# Substitutions at an antibody interface with prophage pi2 protein 23

Target, prophage pi2 protein 23: MMSDKRQGWLAELKAGDLVIIEYPRSSSTVKKVDKITPTGRINIESYVFNQNGLAMGWDYSAPRLAQYSTEAHQKIKDYRKRNVLALELRNKNFKSLPLEKLVKIKEIIEGSGDE

Starting antibody Fv: VH: EVQLVESGGGLVQPGGSLRLSCAASGFTFSKFFMNWVRQAPGKGLEWVGEIKLLLNGNTTHYAESVKGRFTISRDDSKNSLYLQMNSLKTEDTAVYYCARLDGGTAVPGEGGGGKQPWGQGTTVTVSS VL: DIVMTQTPLSLSVTPGQPASISCKSSQSLLSKFGITWLNWVLQKPGQSPQRLIYNASNRASGVPDRFSGSGSGTDFTLKISRVEAEDVGVYYCMQLLANVTFGQGTKLEIK

This is the structural model for those sequences.
């Protein structure tokens, strides 16, 4: 009979706790643990993670769990906000802006990269 | 059975447009990132771009060589992936593959038994 | 973009002999959690590509055990312990850490 052998931060994880799911080519997500089984498996929605926080049964690049922190959550939010803003700016019709604004925008973009 | 079937290739003049389709079956299409990959005659594989999931806002990424000219879209209700190609150039001549290169948010049973499918390809020829 | 460099670009092998293909990336493909996002694919003559190895060292379903992958960080190797006639084709490494890129390909032929 297999037993729960989770270690480190995973050993302290319980139902209701927040975790991060990391995907290979996508932004991470924050999710709540639904259940910890007697054998130490971690159920989150339709996902099942093993005692080491790796998604089970995958025959390709599987997601894995990372420890939740307020700092990590903020980085996930900031990354998404950056992507949304970058998309909005790319779709902006700059030809419709006054010359004065275009000059200022160019100065901000091409000025000191240290700012 | 897991399948990807491309269609819509053909002969087109430079500057023209063409729309490719890819029909998917045998897996939960809506939970996988999808990709277009092309291969010019006698050359290696070149990634064209990807489209992520609806939960990601169907965000797309493109190779620099096609950015601004090609648009990837998906229709999960039809299990279909599309590539709209505009302002075509002779260097766009290639076999175009629809491909599932890795997982998305699918769990194993949703992937169709460990297959990582590529379609058979559709040929686009851009010639004056 | 992450540049993937394969060597050799062409390989001619006597049947039954081993073969080895090297792939180097311009950046580490090792994630901070110890997963390496590198795949190997084979394109047999007249066919579409098919997956051989995922995450640097795992054989895909249905791939014979004479194929093995190894390496981490930026240096990766695909080995075939005993080349067979059906192994002919072009082998590509590819990275999945960022926008996907492929190596140039290694054409394997039988002597």
């Amino acid at each position: 009979m297999m037993s729960d052998k989770r270690q480190g931060w995973l050993a302290e994880l319980k139902a209701g706790d927040l975790v991060i799911i990391e995907y290979p080519r996508s932004s991470s997500t924050v999710k709540k643990v639904d259940k910890i089984t007697p054998t130490g498996r971690i159920n989150i929605e339709s996902y099942v993670f093993n005692q080491n926080g790796l998604a089970m049964g995958w025959d390709y690049s599987a997601p894995r769990l990372a420890q939740y922190s307020t700092e990590a959550h903020q980085k996930i939010k900031d990354y998404r906000k950056r992507n949304v803003l970058a998309l909005e700016l790319r779709n902006k019709n700059f030809k419709s802006l006054p010359l004065e604004k275009l000059v200022k925008i160019k100065e901000i973009i091409e000025g000191s990269g240290d700012e | 059975e897991v399948q990807l079937v491309e269609s819509g290739g053909g002969l087109v003049q430079p500057g023209g447009s063409l729309r490719l389709s890819c029909a998917a079956s045998g897996f939960t299409f809506s939970k996988f990132f999808m990709n277009w990959v092309r291969q010019a005659p006698g050359k290696g594989l070149e990634w064209v771009g990807e489209i992520k999931l609806l939960l990601n806002g169907n965000t797309t990424h493109y190779a620099e060589s096609v950015k601004g000219r090609f648009t990837i879209s998906r229709d999960d209700s039809k299990n279909s992936l599309y590539l709209q190609m505009n302002s075509l150039k002779t260097e766009d001549t290639a076999v175009y593959y629809c491909a599932r290169l890795d997982g998305g948010t699918a769990v194993p049973g949703e992937g169709g038994g460990g297959k990582q499918p590529w379609g058979q390809g559709t040929t686009v020829t851009v010639s004056s | 973009d992450i540049v993937m460099t394969q060597t050799p670009l062409s390989l001619s092998v006597t049947p039954g002999q081993p073969a080895s293909i090297s792939c180097k990336s311009s950046q580490s493909l090792l994630s901070k959690f110890g997963i390496t996002w590198l795949n190997w694919v084979l394109q047999k003559p007249g066919q579409s590509p098919q997956r051989l190895i995922y995450n640097a060292s795992n054989r895909a379903s249905g791939v014979p055990d004479r194929f093995s992958g190894s390496g981490s960080g930026t240096d990766f190797t695909l080995k075939i312990s005993r080349v067979e006639a059906e192994d002919v084709g072009v082998y590509y490494c590819m990275q999945l850490l960022a926008n996907v890129t492929f190596g140039q390909g290694t054409k394997l032929e039988i002597k």

The starting site comprises two target loops, around Arg25 and Asp59, together with Ser46 and Tyr47. Antibody residues are marked HC (heavy chain) or LC (light chain) and numbered sequentially along each chain; unmarked residues belong to the target. All structures and changes in binding described here come from computation, and none has been measured. Each mutant is built on and compared with the incumbent, the best design so far.

## CDR-H3 and the light-chain loops

The first mutant changes HC threonine 105 to phenylalanine and LC leucine 96 to lysine. The threonine rests against Tyr23 and hydrogen-bonds through its backbone to Tyr47, while the leucine grazes Arg25. The pair is predicted to impair binding and is dropped. No reliable pose emerges. The aromatic ring may be too bulky, or the lysine may repel Arg25, but the effects cannot be separated.

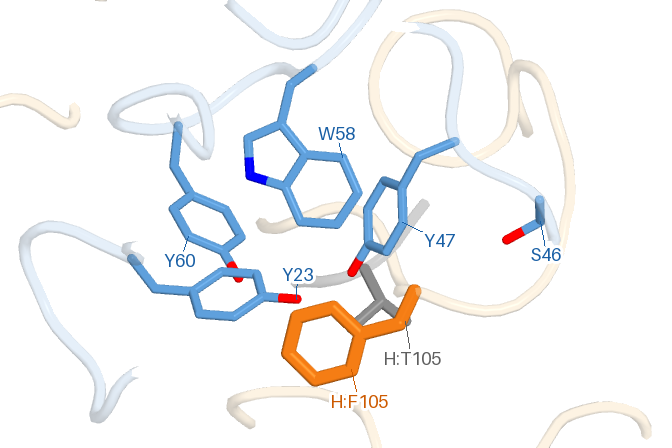
HC threonine 105 (gray) to phenylalanine (orange), with target residues including Tyr23, Tyr47 and Trp58 in blue. Each close-up shows one of several predicted models, with close polar atoms joined by dashes; the description keeps to bonds found in a majority of the models.

LC asparagine 55 to glutamate alters a CDR-L2 residue in marginal contact with Tyr60. This mutant scores below the incumbent and cannot be placed with confidence. Added negative charge may be unwelcome beside the loop carrying Asp59.

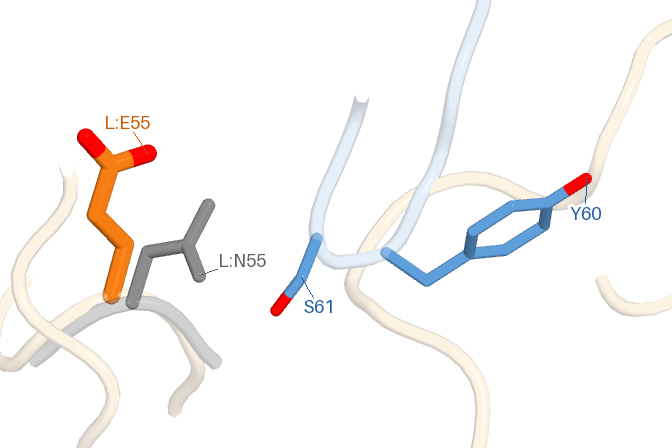
LC asparagine 55 to glutamate, overlaid on the incumbent's pose, with Tyr60 and Ser61.

HC glycine 114 to proline is combined with LC tryptophan 37 to leucine. The glycine has no persistent target contact, whereas the tryptophan lies against Pro24 and Ser61. Together the substitutions are expected to hurt, and the starting design remains the incumbent. The mutant's pose is uncertain. Leucine may fail to replace the broad indole surface, or proline may distort CDR-H3.

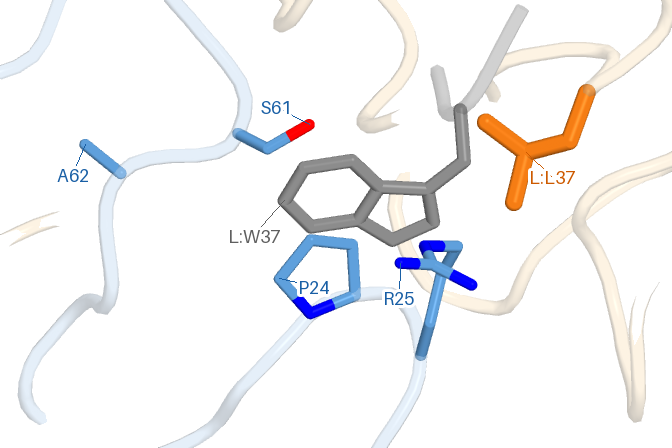
LC tryptophan 37 to leucine, with Pro24, Arg25, Ser61 and Ala62.

## CDR-H2 and the middle of CDR-H3

HC asparagine 56 to aspartate alters a residue that only brushes Ser26. The substitution is predicted to improve binding and is carried forward. The aspartate sits against Ser26 and hydrogen-bonds to Ser26 and Ser27, including the latter's backbone, while its own backbone bonds to Asn83 in a target helix. A carboxylate readily accepts hydrogen bonds from serine hydroxyls and backbone amides, which probably explains the gain. Elsewhere, LC Ile35 gains contact with Pro24 and Tyr60, and HC Lys52 loses its bond to the Arg25 backbone.

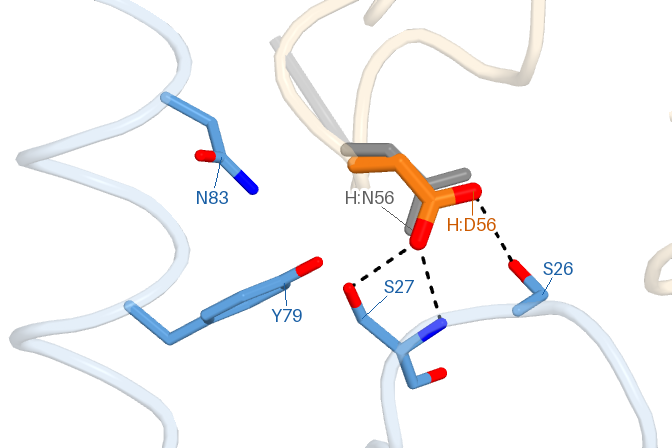
HC asparagine 56 to aspartate, with the earlier binder overlaid on the new pose, beside Ser26, Ser27 and Asn83.

HC aspartate 56 to histidine replaces the carboxylate bonded to Ser26 and Ser27 with an imidazole ring. By the model, this mutant is far less likely to bind. It yields no dependable pose, and the larger, mostly neutral ring probably cannot reproduce the aspartate's hydrogen bonds.

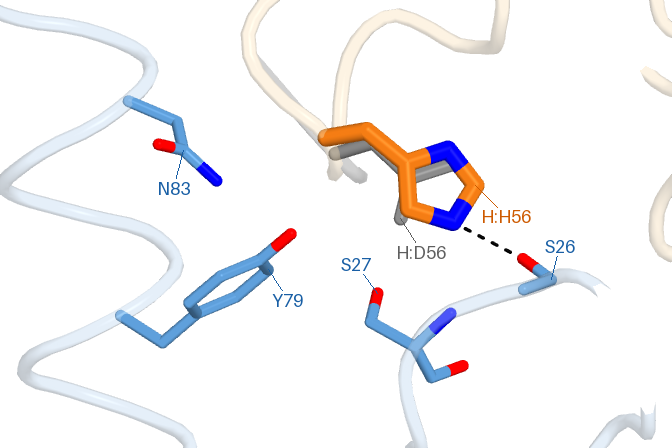
HC aspartate 56 to histidine, with Ser26, Ser27, Tyr79 and Asn83.

HC aspartate 56 to proline changes both the side chain that engages the serines and the backbone that engages Asn83. The mutant scores far below the incumbent, so aspartate stays. The pose is again unresolved. Proline has neither a polar side chain nor a backbone amide hydrogen, and its ring may also force the loop out of shape.

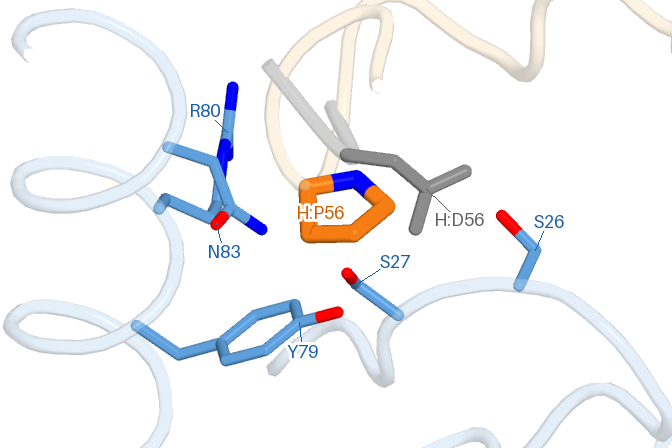
HC aspartate 56 to proline, overlaid on the incumbent's pose, with Ser26, Ser27 and Asn83.

The next mutant changes HC asparagine 58 to methionine and HC glycine 109 to lysine. The original residues skim Leu87 and Gly57, respectively. The combination is predicted to boost binding and becomes the incumbent. HC Met58 settles against Leu87, whereas HC Lys109 only grazes Ser46. The backbone bond to Asn83 passes from HC Asp56 to HC Leu55, and HC Lys52 regains its bond to Arg25. Hydrophobic contact between methionine and the helix is a plausible cause, although neither substitution is tested alone.

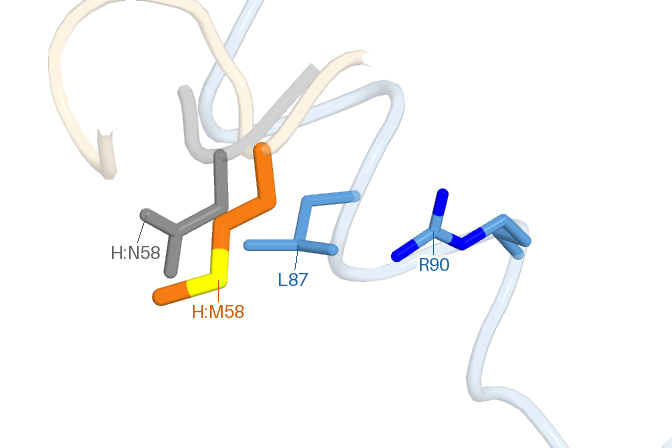
HC asparagine 58 to methionine, with Leu87 and Arg90.

HC leucine 55 to alanine is paired with HC valine 107 to proline. The leucine touches Ser27 and bonds through its backbone to Ser27 and Asn83; the valine lies against Ser46 and Tyr47. This mutant scores above the incumbent, and both substitutions are retained. HC Ala55 contacts Arg80 and keeps the Asn83 bond, while HC Pro107 adds Trp58 to the valine's contacts. HC Leu54 also reaches Val84, and HC Asp102 bonds to Ser61. The smaller alanine may let CDR-H2 fit against the helix, and proline rings often pack well with tryptophan, so either could contribute.

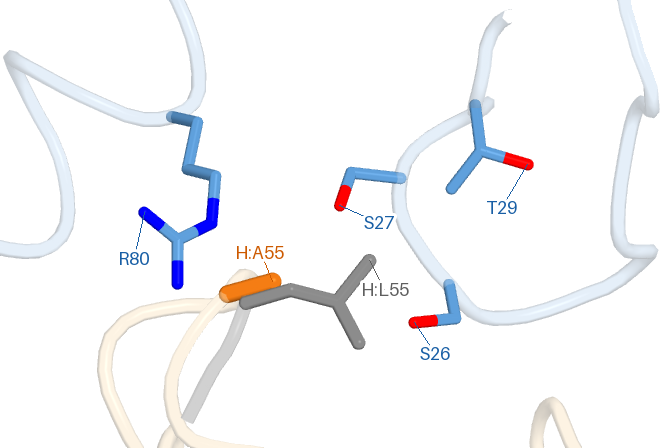
HC leucine 55 to alanine, with Ser26, Ser27, Thr29 and Arg80.

## The light-chain framework

LC tyrosine 54 to lysine replaces an aromatic residue that rests against Asp59. Predicted binding is essentially unchanged, and the tyrosine is kept. The lysine forms a salt bridge with Asp59 and a hydrogen bond to the Trp58 backbone. These gains may be offset by the cost of desolvating a charge, or by losses elsewhere, including the salt bridge between HC Asp102 and Arg25.

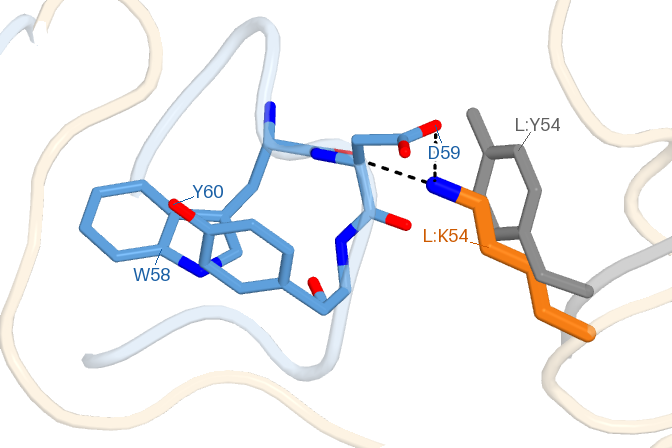
LC tyrosine 54 to lysine, with Trp58, Asp59 and Tyr60.

## Heavy-chain contacts around Tyr23 and Arg25

HC aspartate 102 to tyrosine accompanies HC threonine 105 to proline. The aspartate forms a salt bridge with Arg25 and hydrogen-bonds to Ser61; the threonine touches Tyr23 and has its backbone bond to Tyr47. The pair is predicted to diminish binding and is set aside. HC Tyr102 simply leans on Arg25, and HC Pro105 contacts Tyr23 and Ser26 but loses the Tyr47 bond. Proline's missing amide hydrogen may be responsible, though the tyrosine's bulk could also matter.

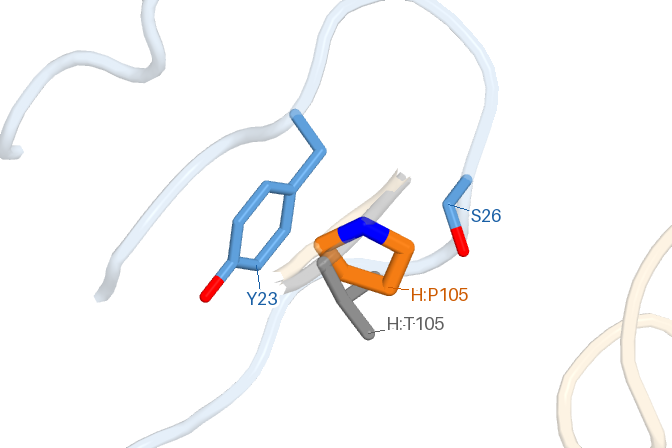
HC threonine 105 to proline, with Tyr23 and Ser26.

Another mutant changes HC lysine 52 to aspartate and HC threonine 105 to isoleucine. The lysine lies against Arg25, despite their like charges, and bonds to its backbone; the threonine engages Tyr23 and Tyr47. The mutant scores about level with the incumbent and is not adopted. HC Ile105 preserves the threonine's contacts, suggesting that a β-branched side chain can serve without a hydroxyl. HC Asp52 makes no lasting target contact, and HC Asp102 loses its salt bridge, which may cancel any relief of charge repulsion.

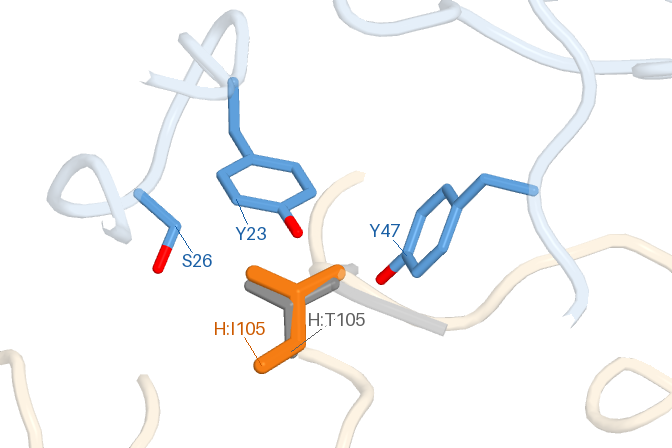
HC threonine 105 to isoleucine, with Tyr23, Ser26 and Tyr47.

HC aspartate 102 to asparagine neutralizes the side chain bonded to Arg25 and Ser61. This is expected neither to help nor to hurt, and the incumbent stands. The asparagine makes only glancing contact with Arg25, Tyr60 and Ser61. The aspartate's polar bonds therefore seem to add little net benefit, and their loss alone is unlikely to explain the earlier tyrosine and proline result.

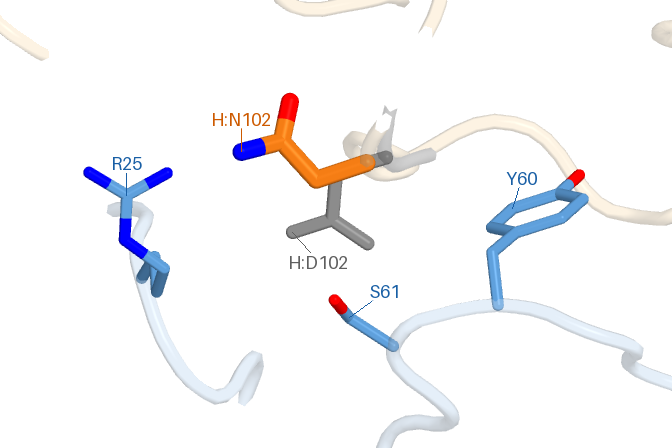
HC aspartate 102 to asparagine, with Arg25, Tyr60 and Ser61.

## CDR-H2 beside Arg80

HC alanine 55 to arginine is combined with HC glycine 103 to lysine. The alanine contacts Arg80 and bonds through its backbone to Asn83, while the glycine brushes Tyr60. By the model, the mutant is less likely to bind, and it is discarded. HC Arg55 keeps the Asn83 bond but leaves Arg80 for Tyr23 and Ser27, and HC Leu54 loses Val84. HC Lys103 remains marginal at Tyr60. Arginine's size or charge may disturb the fit beside Arg80, but the lysine could share responsibility.

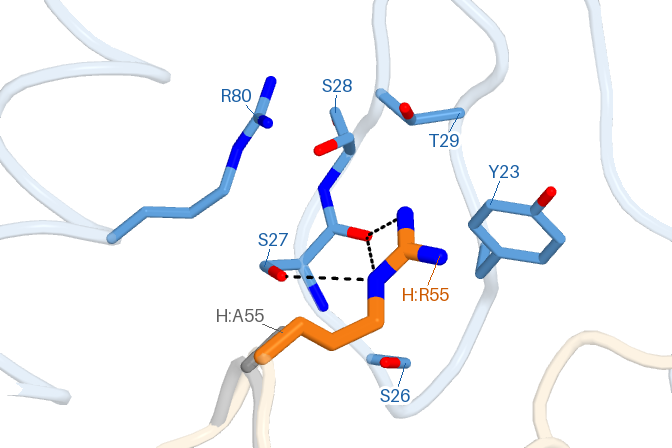
HC alanine 55 to arginine, with target residues including Tyr23, Ser27 and Arg80.

HC alanine 55 to asparagine places a neutral amide at the same contact with Arg80 and Asn83. Predicted binding stays about the same, and alanine is retained. Asparagine preserves both interactions, suggesting that the position tolerates a modestly larger, uncharged side chain.

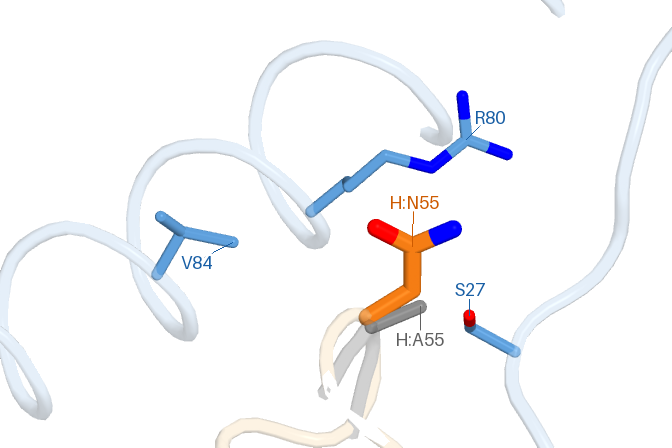
HC alanine 55 to asparagine, with Ser27, Arg80 and Val84.

## The whole interface

The best design carries HC Ala55, Asp56, Met58, Pro107 and Lys109, all on the heavy chain. In predicted binding it scores far above the start, and its interface is modelled with confidence.

Final Fv: VH: EVQLVESGGGLVQPGGSLRLSCAASGFTFSKFFMNWVRQAPGKGLEWVGEIKLLADGMTTHYAESVKGRFTISRDDSKNSLYLQMNSLKTEDTAVYYCARLDGGTAPPKEGGGGKQPWGQGTTVTVSS VL: DIVMTQTPLSLSVTPGQPASISCKSSQSLLSKFGITWLNWVLQKPGQSPQRLIYNASNRASGVPDRFSGSGSGTDFTLKISRVEAEDVGVYYCMQLLANVTFGQGTKLEIK

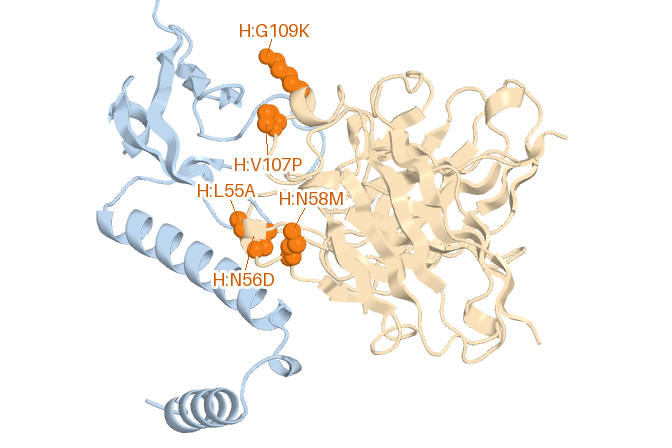
The final complex, with the target in pale blue, the binder in pale orange and side chains that differ from the start as orange spheres.

The predictions most clearly favor aspartate at HC 56, where a short carboxylate can engage Ser26 and Ser27. Around it, they favor a compact, neutral residue at HC 55 beside Arg80 and a hydrophobic one at HC 58 against Leu87. In CDR-H3, they suggest a β-branched residue at HC 105 that keeps the backbone bond to Tyr47, and proline at HC 107 against Trp58. On the light chain, they point to keeping LC Trp37 against Pro24 and Ser61. Apart from HC 56, these preferences rest mainly on paired substitutions. Salt bridges from HC Glu50 to Arg25 and LC Arg51 to Asp59 appear in both the starting and final models but are untested.

The predictions argue strongly against histidine or proline at HC 56, and also against glutamate at LC 55. More tentatively, they disfavor arginine at HC 55 and phenylalanine or proline at HC 105. A salt bridge is not in itself a reason to choose a residue here, since adding one at LC 54 or removing one at HC 102 leaves predicted binding about the same.